Scientist: The starting design is a nanobody against a non-specific serine/threonine protein kinase from the TACK group of archaea, possibly just one domain of it.

The target is: MWIVVLAFRERVEKKLHEEEKEYEIEQLMKEKRSEEYEVLEEVFDRSTLMVIYDFMNSGTIDRIYGVVKAGKESRVYWGKDKAGNELAIKIYLTVSAEFRKGMLKYIEGDPRFKNVKRDTRSLIFAWAQKEFKNLEQALAAKVRVPKPIAVRNNVLIMEFIGKNGIGAPSMKEQPPENPERIYKMLITYLKRLYQKAELVHGDLSEYNIMIWKGRPVLFDMSQAVPLSHPMADFLLNRDIANINRFFHRLGVKVLPPNEFHRVVTGIGSA

The nanobody is: QVQLVESGGGLVQVGGSLRLSCVVSGSLFILAALGWYRQAPGKRREMVADIALLSRPDYAGSVKGRFTISRDNAKKTSYLQMNNVKPEDTGVYYCRLFGQGDYWGQGTQVTVSS

Predicted structure:
């Protein structure tokens, strides 16, 4: 059943010719629908398959396994590069009207995206680019995030946080054993993110923080905004409140919100 | 809903052959990567072979050239053909299906006797 997709890449030691690629994609699109094929077509439309093929041809992706996380706006696949390094391959769904509604407020007011066309595909591509740029900036500021590797259209490739296709648990799924230490590290991460990366995460909570090898990892940087964004301070205060609420429930003596804000921003520091 | 049933394990002499099968019930088979893993007594579970979603089969170095993984989509079955087996191939072999979920079989024992 997957003969067209498998032949697209698997048996051929050499690069498939562009016309052969187009032909095999057309054959897949003509195949009669079943429930399994319908789910697959939701994620791997023609343009997405061409992007994946390009990454495989360049060696950025060697293997794609199955999905490790499925959300309303994207699917995350486990994969590997040629050296055997594990990848998270995030594919934004190009047909989600619900995704468009939630994303506009973060794009509006972000000077990095002033000239983006407002059709759904263009916004989704900009959103993938936004996440890639946010990850790069966070990493450069020494905030532990998945290392960004590549992005094209709706496909984002980054470091897999986990092993053998099993992702690291979120703090919600597995609260930290030493919550006071993790809380202090998160304050440092938010400070670095604000002062060095000039970003606010914007959706920080126990659901968006993994614990991996004893350290917090911030993920889903898609909503992060620059400090110039009109919502930046509101989002920072919300991030602080969410973190404080979670760690307070774990028995940590948290910083008062205004003190946390001052440590993070350095504004009025004195 | 997804169930994996391994079969074909047992006793095999050094240098012999054995074919493991893993029948998958459910509607996810064509969307999934397939794998075979093994665990020797006192050791960690290790990858033996896999067929990724969009790529050719891959093998652990210790079995390359001796083992072959394959799939039959019509029968929703994953196979591991084990040729020229060695004592170090002894262990419990697990089928893995990795799709919209991570699913493992219960394992089948393979024992290589000298």
């Amino acid at each position: 059943m997957w003969i067209v997709v498998l032949a697209f890449r698997e048996r051929v030691e050499k690069k498939l010719h562009e016309e052969e690629k187009e032909y095999e994609i057309e054959q897949l699109m003509k195949e009669k629908r079943s429930e399994e094929y319908e789910v697959l077509e939701e994620v791997f439309d023609r343009s997405t398959l061409m992007v994946i093929y390009d990454f495989m041809n360049s060696g950025t992706i060697d293997r794609i396994y199955g999905v490790v996380k499925a959300g309303k706006e994207s699917r995350v696949y486990w994969g590997k590069d040629k050296a055997g390094n594990e990848l998270a391959i995030k594919i934004y769904l190009t047909v989600s009207a619900e995704f468009r509604k939630g994303m506009l407020k973060y794009i509006e007011g972000d000077p990095r995206f002033k000239n983006v066309k407002r059709d759904t595909r263009s916004l989704i591509f900009a959103w993938a680019q936004k996440e890639f740029k946010n990850l790069e900036q966070a990493l450069a500021a020494k905030v532990r995030v998945p290392k960004p590797i590549a992005v094209r259209n709706n496909v984002l490739i980054m470091e897999f946080i986990g092993k053998n296709g099993i992702g690291a648990p979120s703090m919600k799924e597995q609260p930290p054993e030493n919550p006071e230490r993790i809380y202090k590290m998160l304050i440092t991460y938010l400070k670095r993110l604000y002062q060095k990366a000039e970003l606010v995460h914007g959706d920080l909570s126990e659901y968006n923080i993994m614990i991996w090898k004893g350290r917090p990892v911030l993920f889903d940087m898609s909503q992060a905004v620059p400090l110039s964004h009109p919502m930046a301070d509101f989002l920072l205060n919300r991030d602080i409140a969410n973190i404080n609420r979670f760690f307070h429930r774990l028995g940590v003596k948290v910083l008062p919100p205004n003190e946390f804000h001052r440590v993070v921003t350095g504004i009025g520091s004195a | 809903q997804v169930q994996l049933v391994e079969s074909g394990g047992g006793l095999v002499q050094v240098g012999g052959s054995l074919r493991l099968s893993c029948v998958v019930s459910g509607s996810l088979f064509i969307l999934a990567a397939l794998g075979w893993y093994r665990q020797a007594p006192g050791k960690r579970r290790e990858m033996v072979a896999d067929i990724a979603l969009l790529s050719r089969p891959d093998y652990a170095g210790s079995v390359k050239g001796r083992f072959t993984i394959s799939r039959d989509n019509a029968k929703k079955t994953s196979y591991l053909q084990m040729n020229n087996v060695k004592p170090e191939d002894t262990g419990v072999y697990y089928c893995r299906l990795f799709g919209q979920g991570d699913y493992w079989g219960q394992g089948t024992q393979v024992t290589v006797s000298s």

Residues are numbered sequentially along each chain, not by an antibody scheme. How does the nanobody sit?

Colleague: It has no reliably predicted position on the target, so no contacts can be assigned. All the structures and outcomes here come from computation, not experiment.

Scientist: The first trial puts glycine in place of the nanobody's Ala33, in CDR1. How does it bind compared with the starting design, our baseline?

Colleague: It is predicted to bind more weakly, and its placement stays uncertain. Losing the methyl group may loosen the loop or remove some packing.

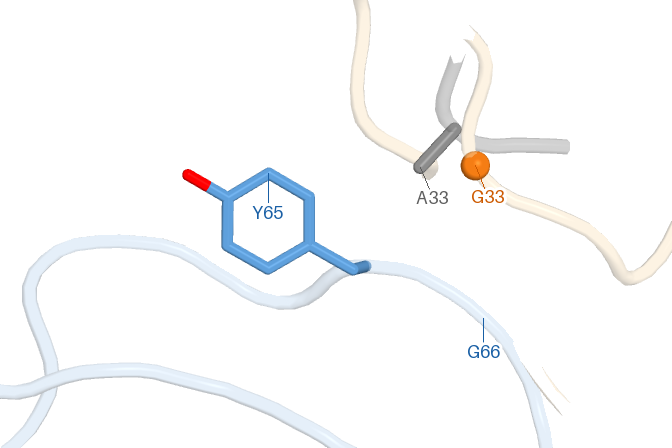
Glycine in place of Ala33 near target Tyr65 and Gly66, with the old side chain gray, the new one orange and target residues blue. These views use one predicted model apiece and draw its polar contacts as dashes; the text counts only contacts that most of the models share.

Scientist: Is serine in place of Arg96, in CDR3, predicted to improve, impair or maintain binding?

Colleague: It is expected to impair it. A long, positive side chain becomes a short, neutral one, but neither version docks convincingly, so no particular contact explains the loss.

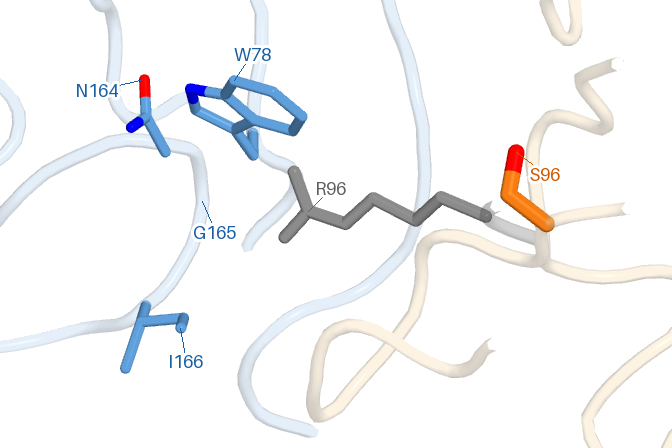
Serine in place of Arg96, with target Trp78, Asn164, Gly165 and Ile166.

Scientist: Is aspartate in place of Leu53, in CDR2, worth pursuing?

Colleague: No, it is predicted to bind worse, again without a dependable pose. If this position faces the target, burying a charge there could be costly.

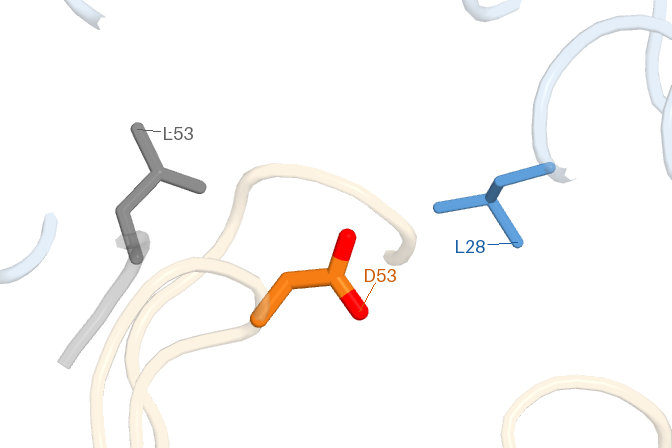
Aspartate in place of Leu53, with target Leu28 and the old binder laid onto the new pose.

Scientist: How does glutamate in place of Phe98, in CDR3, compare?

Colleague: Predicted binding is weaker. The docking remains unresolved, so it is only an inference that the position prefers a nonpolar group to an acid.

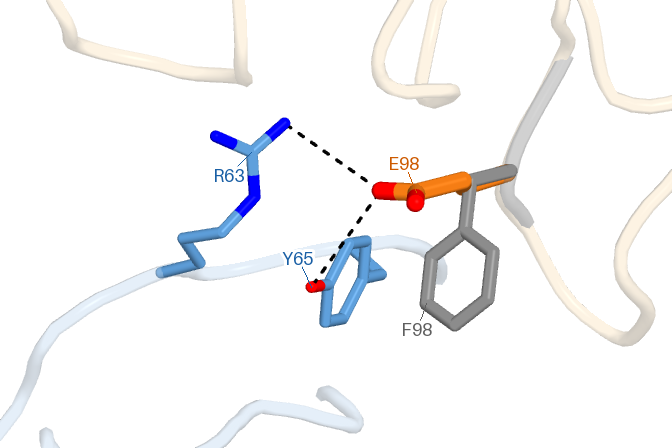
Glutamate in place of Phe98, with target Arg63 and Tyr65 and the old binder laid onto the new pose.

Scientist: Back at Ala33, what does aspartate do to binding?

Colleague: It is predicted to impair it, and no clear pose emerges. With glycine also losing, a small nonpolar side chain may suit this position.

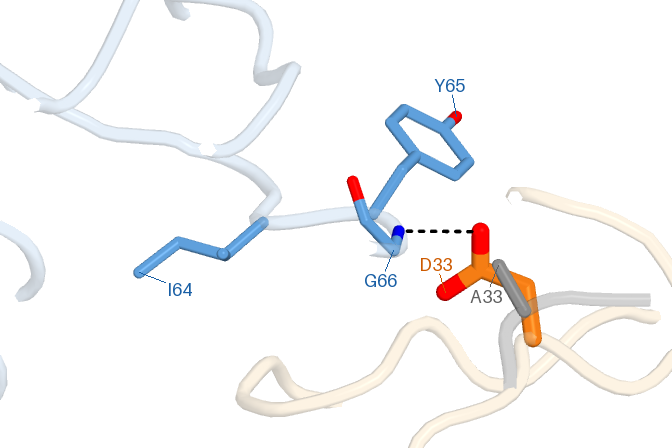
Aspartate in place of Ala33, with target Ile64, Tyr65 and Gly66.

Scientist: Is tryptophan in place of Ile30, in CDR1, worth keeping?

Colleague: Not for binding, which is predicted to be about the same. The larger ring doesn't settle the nanobody's position, and the starting design remains the baseline.

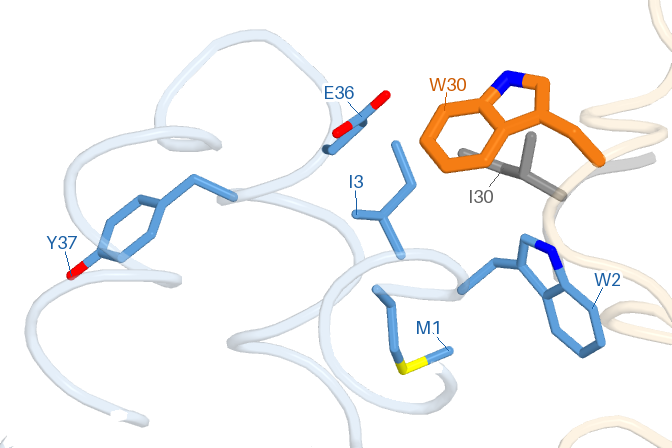
Tryptophan in place of Ile30, with target Met1, Trp2, Ile3, Glu36 and Tyr37.

Scientist: How does the variant with alanine in place of Ser55, in CDR2, bind?

Colleague: More tightly, by prediction, and it becomes the baseline. There is now a credible pose, with Ala55 resting against Arg63 on a target strand. Arginine's side chain has a nonpolar stem, which may suit a methyl group better than serine's hydroxyl.

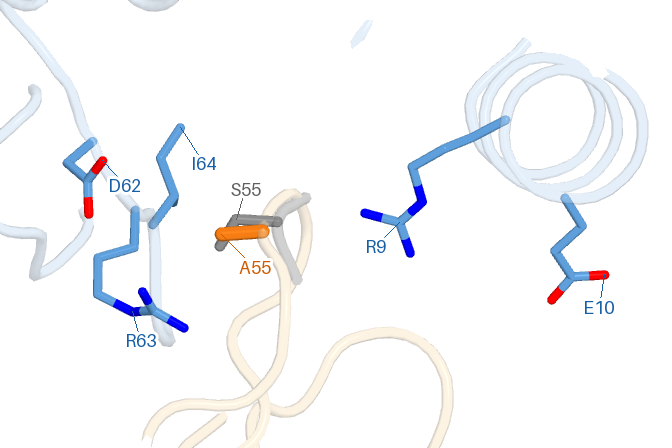
Alanine in place of Ser55, with target Arg9, Glu10, Asp62, Arg63 and Ile64.

Scientist: Next door, the nanobody's Arg56 hydrogen-bonds through its backbone to target Arg63. Does proline in its place help or hurt?

Colleague: It is predicted to improve binding, so it joins Ala55 in the baseline. The backbone bond survives, although the pose shifts and the nanobody's Ile30 loses contact with target Tyr37. Proline may stiffen CDR2 in a useful shape, and it also removes a positive charge near Arg63.

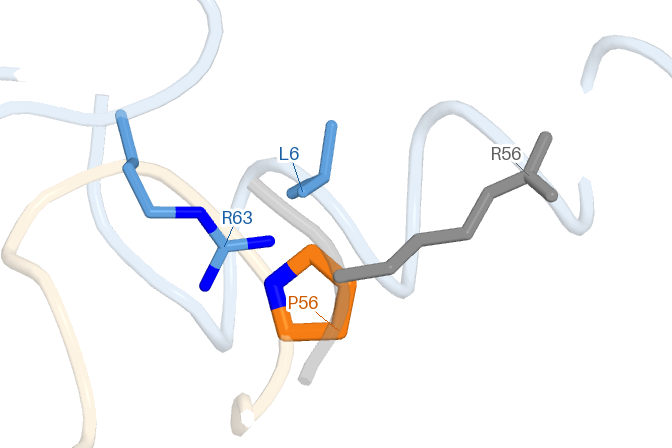
Proline in place of Arg56, with target Leu6 and Arg63.

Scientist: Ala52 in CDR2 lies against target Arg63 and Tyr65. Is glycine in its place worth pursuing?

Colleague: No, it is predicted to bind far worse. Gly52 only grazes target Ile64 and Tyr65, and the nanobody moves. Its Leu53 and Leu54 lose their packing on target Ile64 and Met56, respectively, and its Gly99 loses a backbone bond to target Val67. CDR1 gains contacts with target Glu36 and Val67, apparently too little to compensate. The alanine methyl probably helps seat CDR2.

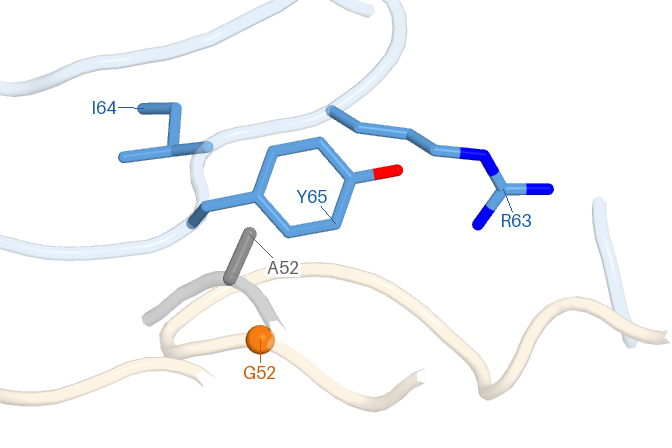
Glycine in place of Ala52, with target Arg63, Ile64 and Tyr65.

Scientist: In this baseline, Leu53 forms a backbone-to-backbone hydrogen bond with target Ile64 and nestles against Ile64 and Tyr65. How does isoleucine in its place compare?

Colleague: Predicted binding is far weaker, and the pose is no longer reliable. Isoleucine is similarly hydrophobic but branches closer to the backbone, which may disturb the pairing with the strand. Given the aspartate result too, this site seems to need both leucine's shape and its nonpolar character.

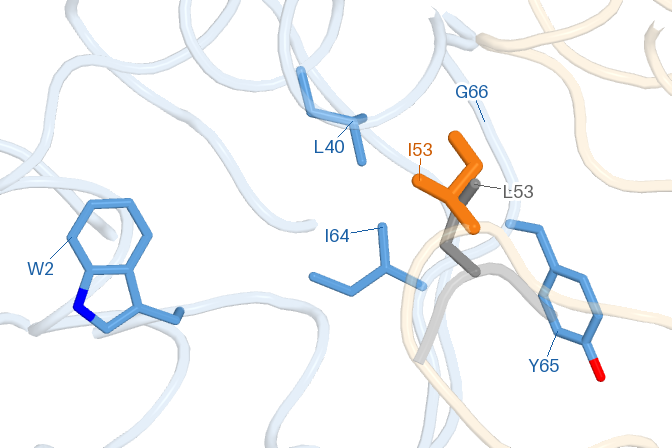
Isoleucine in place of Leu53, with target Trp2, Leu40, Ile64, Tyr65 and Gly66.

Scientist: Leu54 in CDR2 touches Met56, on a target helix. What is the effect of serine in its place?

Colleague: It is expected to impair binding severely, and the nanobody loses its defined position. Serine is probably too small and polar to replace leucine's hydrophobic packing.

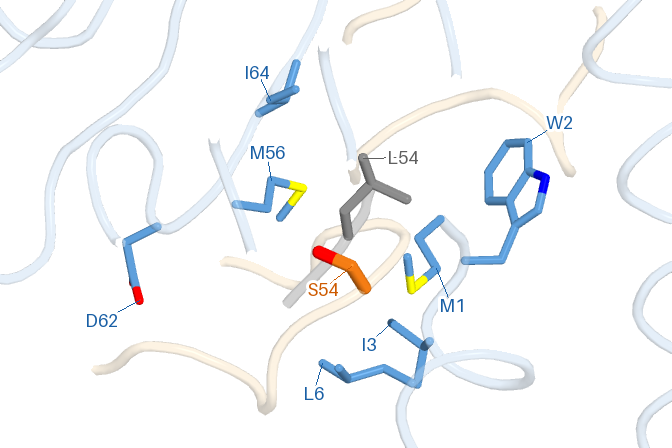
Serine in place of Leu54, laid onto the earlier design's pose, with target Met1, Trp2, Ile3, Leu6, Met56, Asp62 and Ile64.

Scientist: Leu31 in CDR1 contacts Leu40, on another target helix. Is isoleucine in its place worth pursuing?

Colleague: Yes, it is predicted to bind better and enters the baseline. Ile31 reaches both Val39 and Leu40 of the target, and the pose shifts so that the nanobody's Ile30 meets target Glu36. The different branching may fit this helix surface more closely.

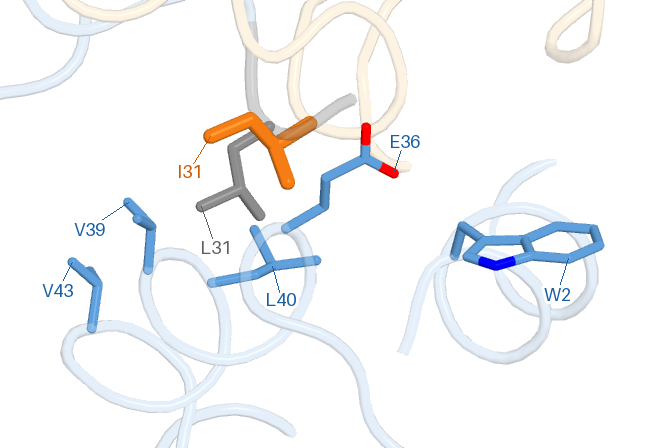
Isoleucine in place of Leu31, with target Trp2, Glu36, Val39, Leu40 and Val43.

Scientist: Ile51 in CDR2 only brushes target Arg9. How does the variant with leucine in its place bind?

Colleague: More weakly than the baseline, in the prediction. Leu51 has no consistent target contact, and the nanobody's Leu28 comes away from target Val39. So slight an original contact hardly explains the result; Ile51 may instead support the nanobody's own loops.

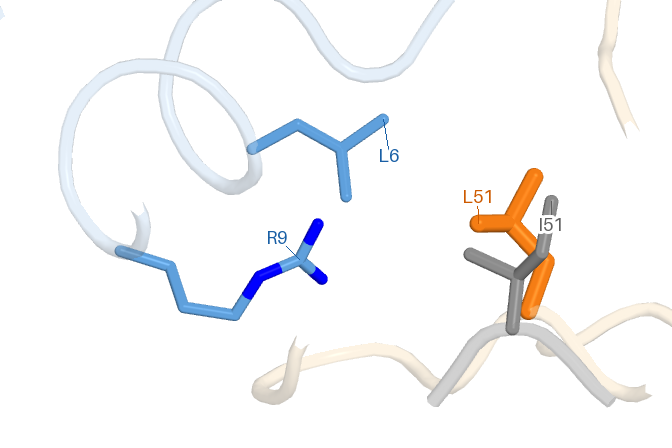
Leucine in place of Ile51, with target Leu6 and Arg9.

Scientist: Ala52 still lies against target Arg63 and Tyr65, and now also hydrogen-bonds through its backbone to target Arg9. What does threonine in its place do?

Colleague: It is predicted to impair binding a great deal. Thr52 presses on target Ile64 and Tyr65, and the pose shifts. The nanobody's Leu53 loses its backbone bond to target Ile64, while its Ile31 and Asp58 part from target Val39 and Arg63, respectively. Together with glycine, this suggests a space sized for one methyl group.

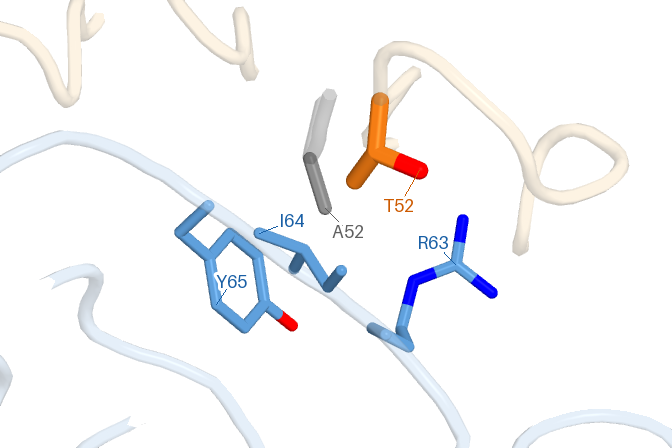
Threonine in place of Ala52, with target Arg63, Ile64 and Tyr65.

Scientist: Leu54 now sits against target Val5, Phe8 and Met56. Is glutamate in its place worth keeping?

Colleague: No, predicted binding is far worse, with no trustworthy pose. Those neighbours are all nonpolar and offer a carboxylate no partner. As with serine, the likely problem is a polar group in a hydrophobic site.

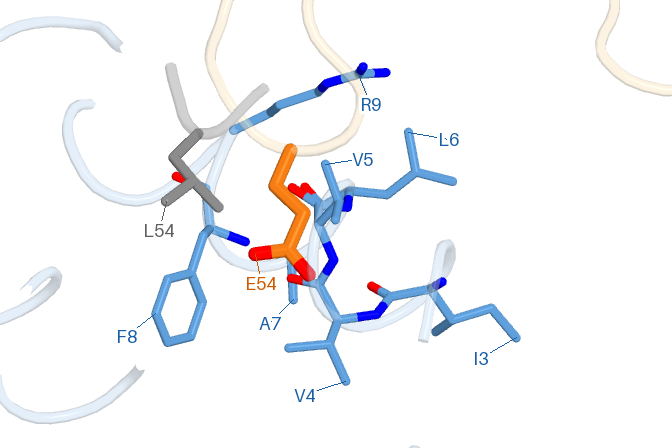
Glutamate in place of Leu54, laid onto the earlier design's pose, with target residues Ile3 through Arg9.

Scientist: Phe98 in CDR3 leans on target Tyr65 and Trp78. How does leucine in its place compare?

Colleague: It is predicted to bind more tightly and is carried forward. Leu98 keeps both contacts and adds a backbone-to-backbone hydrogen bond with target Gly66. The nanobody's Gln100 takes over from Gly99 in pairing with target Val67, and its Asp102 reaches target Ile166. A smaller side chain that stays nonpolar, unlike glutamate, may let CDR3 lie closer to the strand.

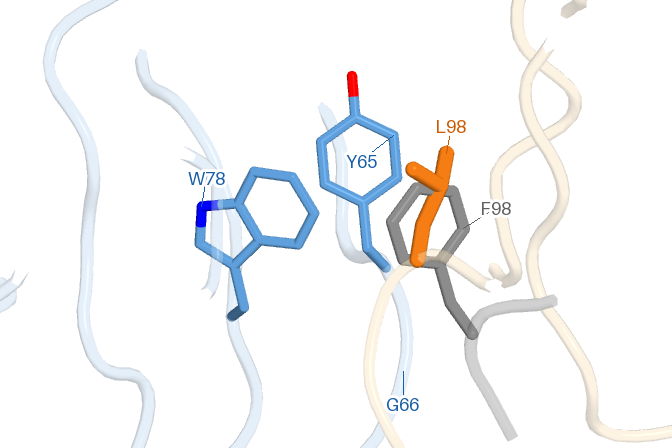
Leucine in place of Phe98, with target Tyr65, Gly66 and Trp78.

Scientist: Which design is best overall?

Colleague: The one with four mutations: Ile31, Ala55, Pro56 and Leu98. It is predicted to bind far better than the starting design, with a confidently modelled interface.

Its sequence is: QVQLVESGGGLVQVGGSLRLSCVVSGSLFIIAALGWYRQAPGKRREMVADIALLAPPDYAGSVKGRFTISRDNAKKTSYLQMNNVKPEDTGVYYCRLLGQGDYWGQGTQVTVSS

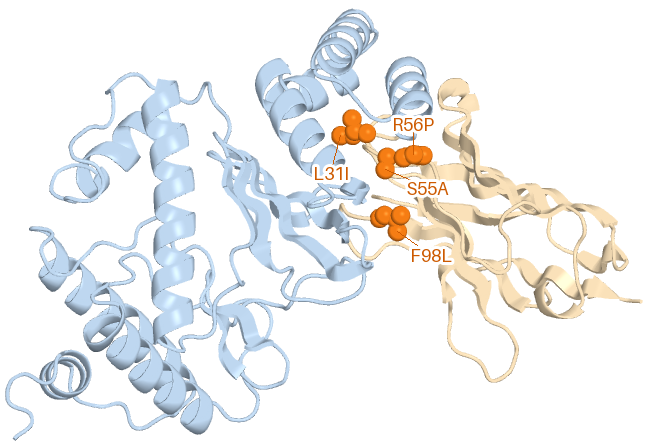
The final complex, with the target pale blue, the binder pale orange and the side chains that differ from the start as orange spheres.

Scientist: So what does this target want from a binder?

Colleague: The predictions favor backbone pairing along target Arg63 to Val67, supported by closely fitted nonpolar side chains. In CDR2, Leu53 and Leu54 both pair with target Ile64. Leu53 also packs against target Tyr65 and Tyr77, and Leu54, in the final model, against target Phe44 and Ile64. Alanine is favored at nanobody positions 33 and 52, against target Tyr65, and at 55, against target Arg63, followed by proline at 56.

In CDR3, leucine at 98 suits target Tyr65 and Trp78, while Arg96 hydrogen-bonds to the backbone of target Asn164. CDR1 covers the helix from target Glu36 to Leu40, with isoleucine preferred at 31. The nanobody's Asp50 forms a salt bridge with target Arg63 and a hydrogen bond with Tyr65, though no trial tests it.

The predictions argue against acids at nanobody positions 33, 53, 54 and 98, serine at 54 or 96, glycine at 33 or 52, and threonine at 52. Even swapping leucine and isoleucine is disfavored at 51 and 53, so the fit appears to depend on side-chain shape as well as hydrophobicity.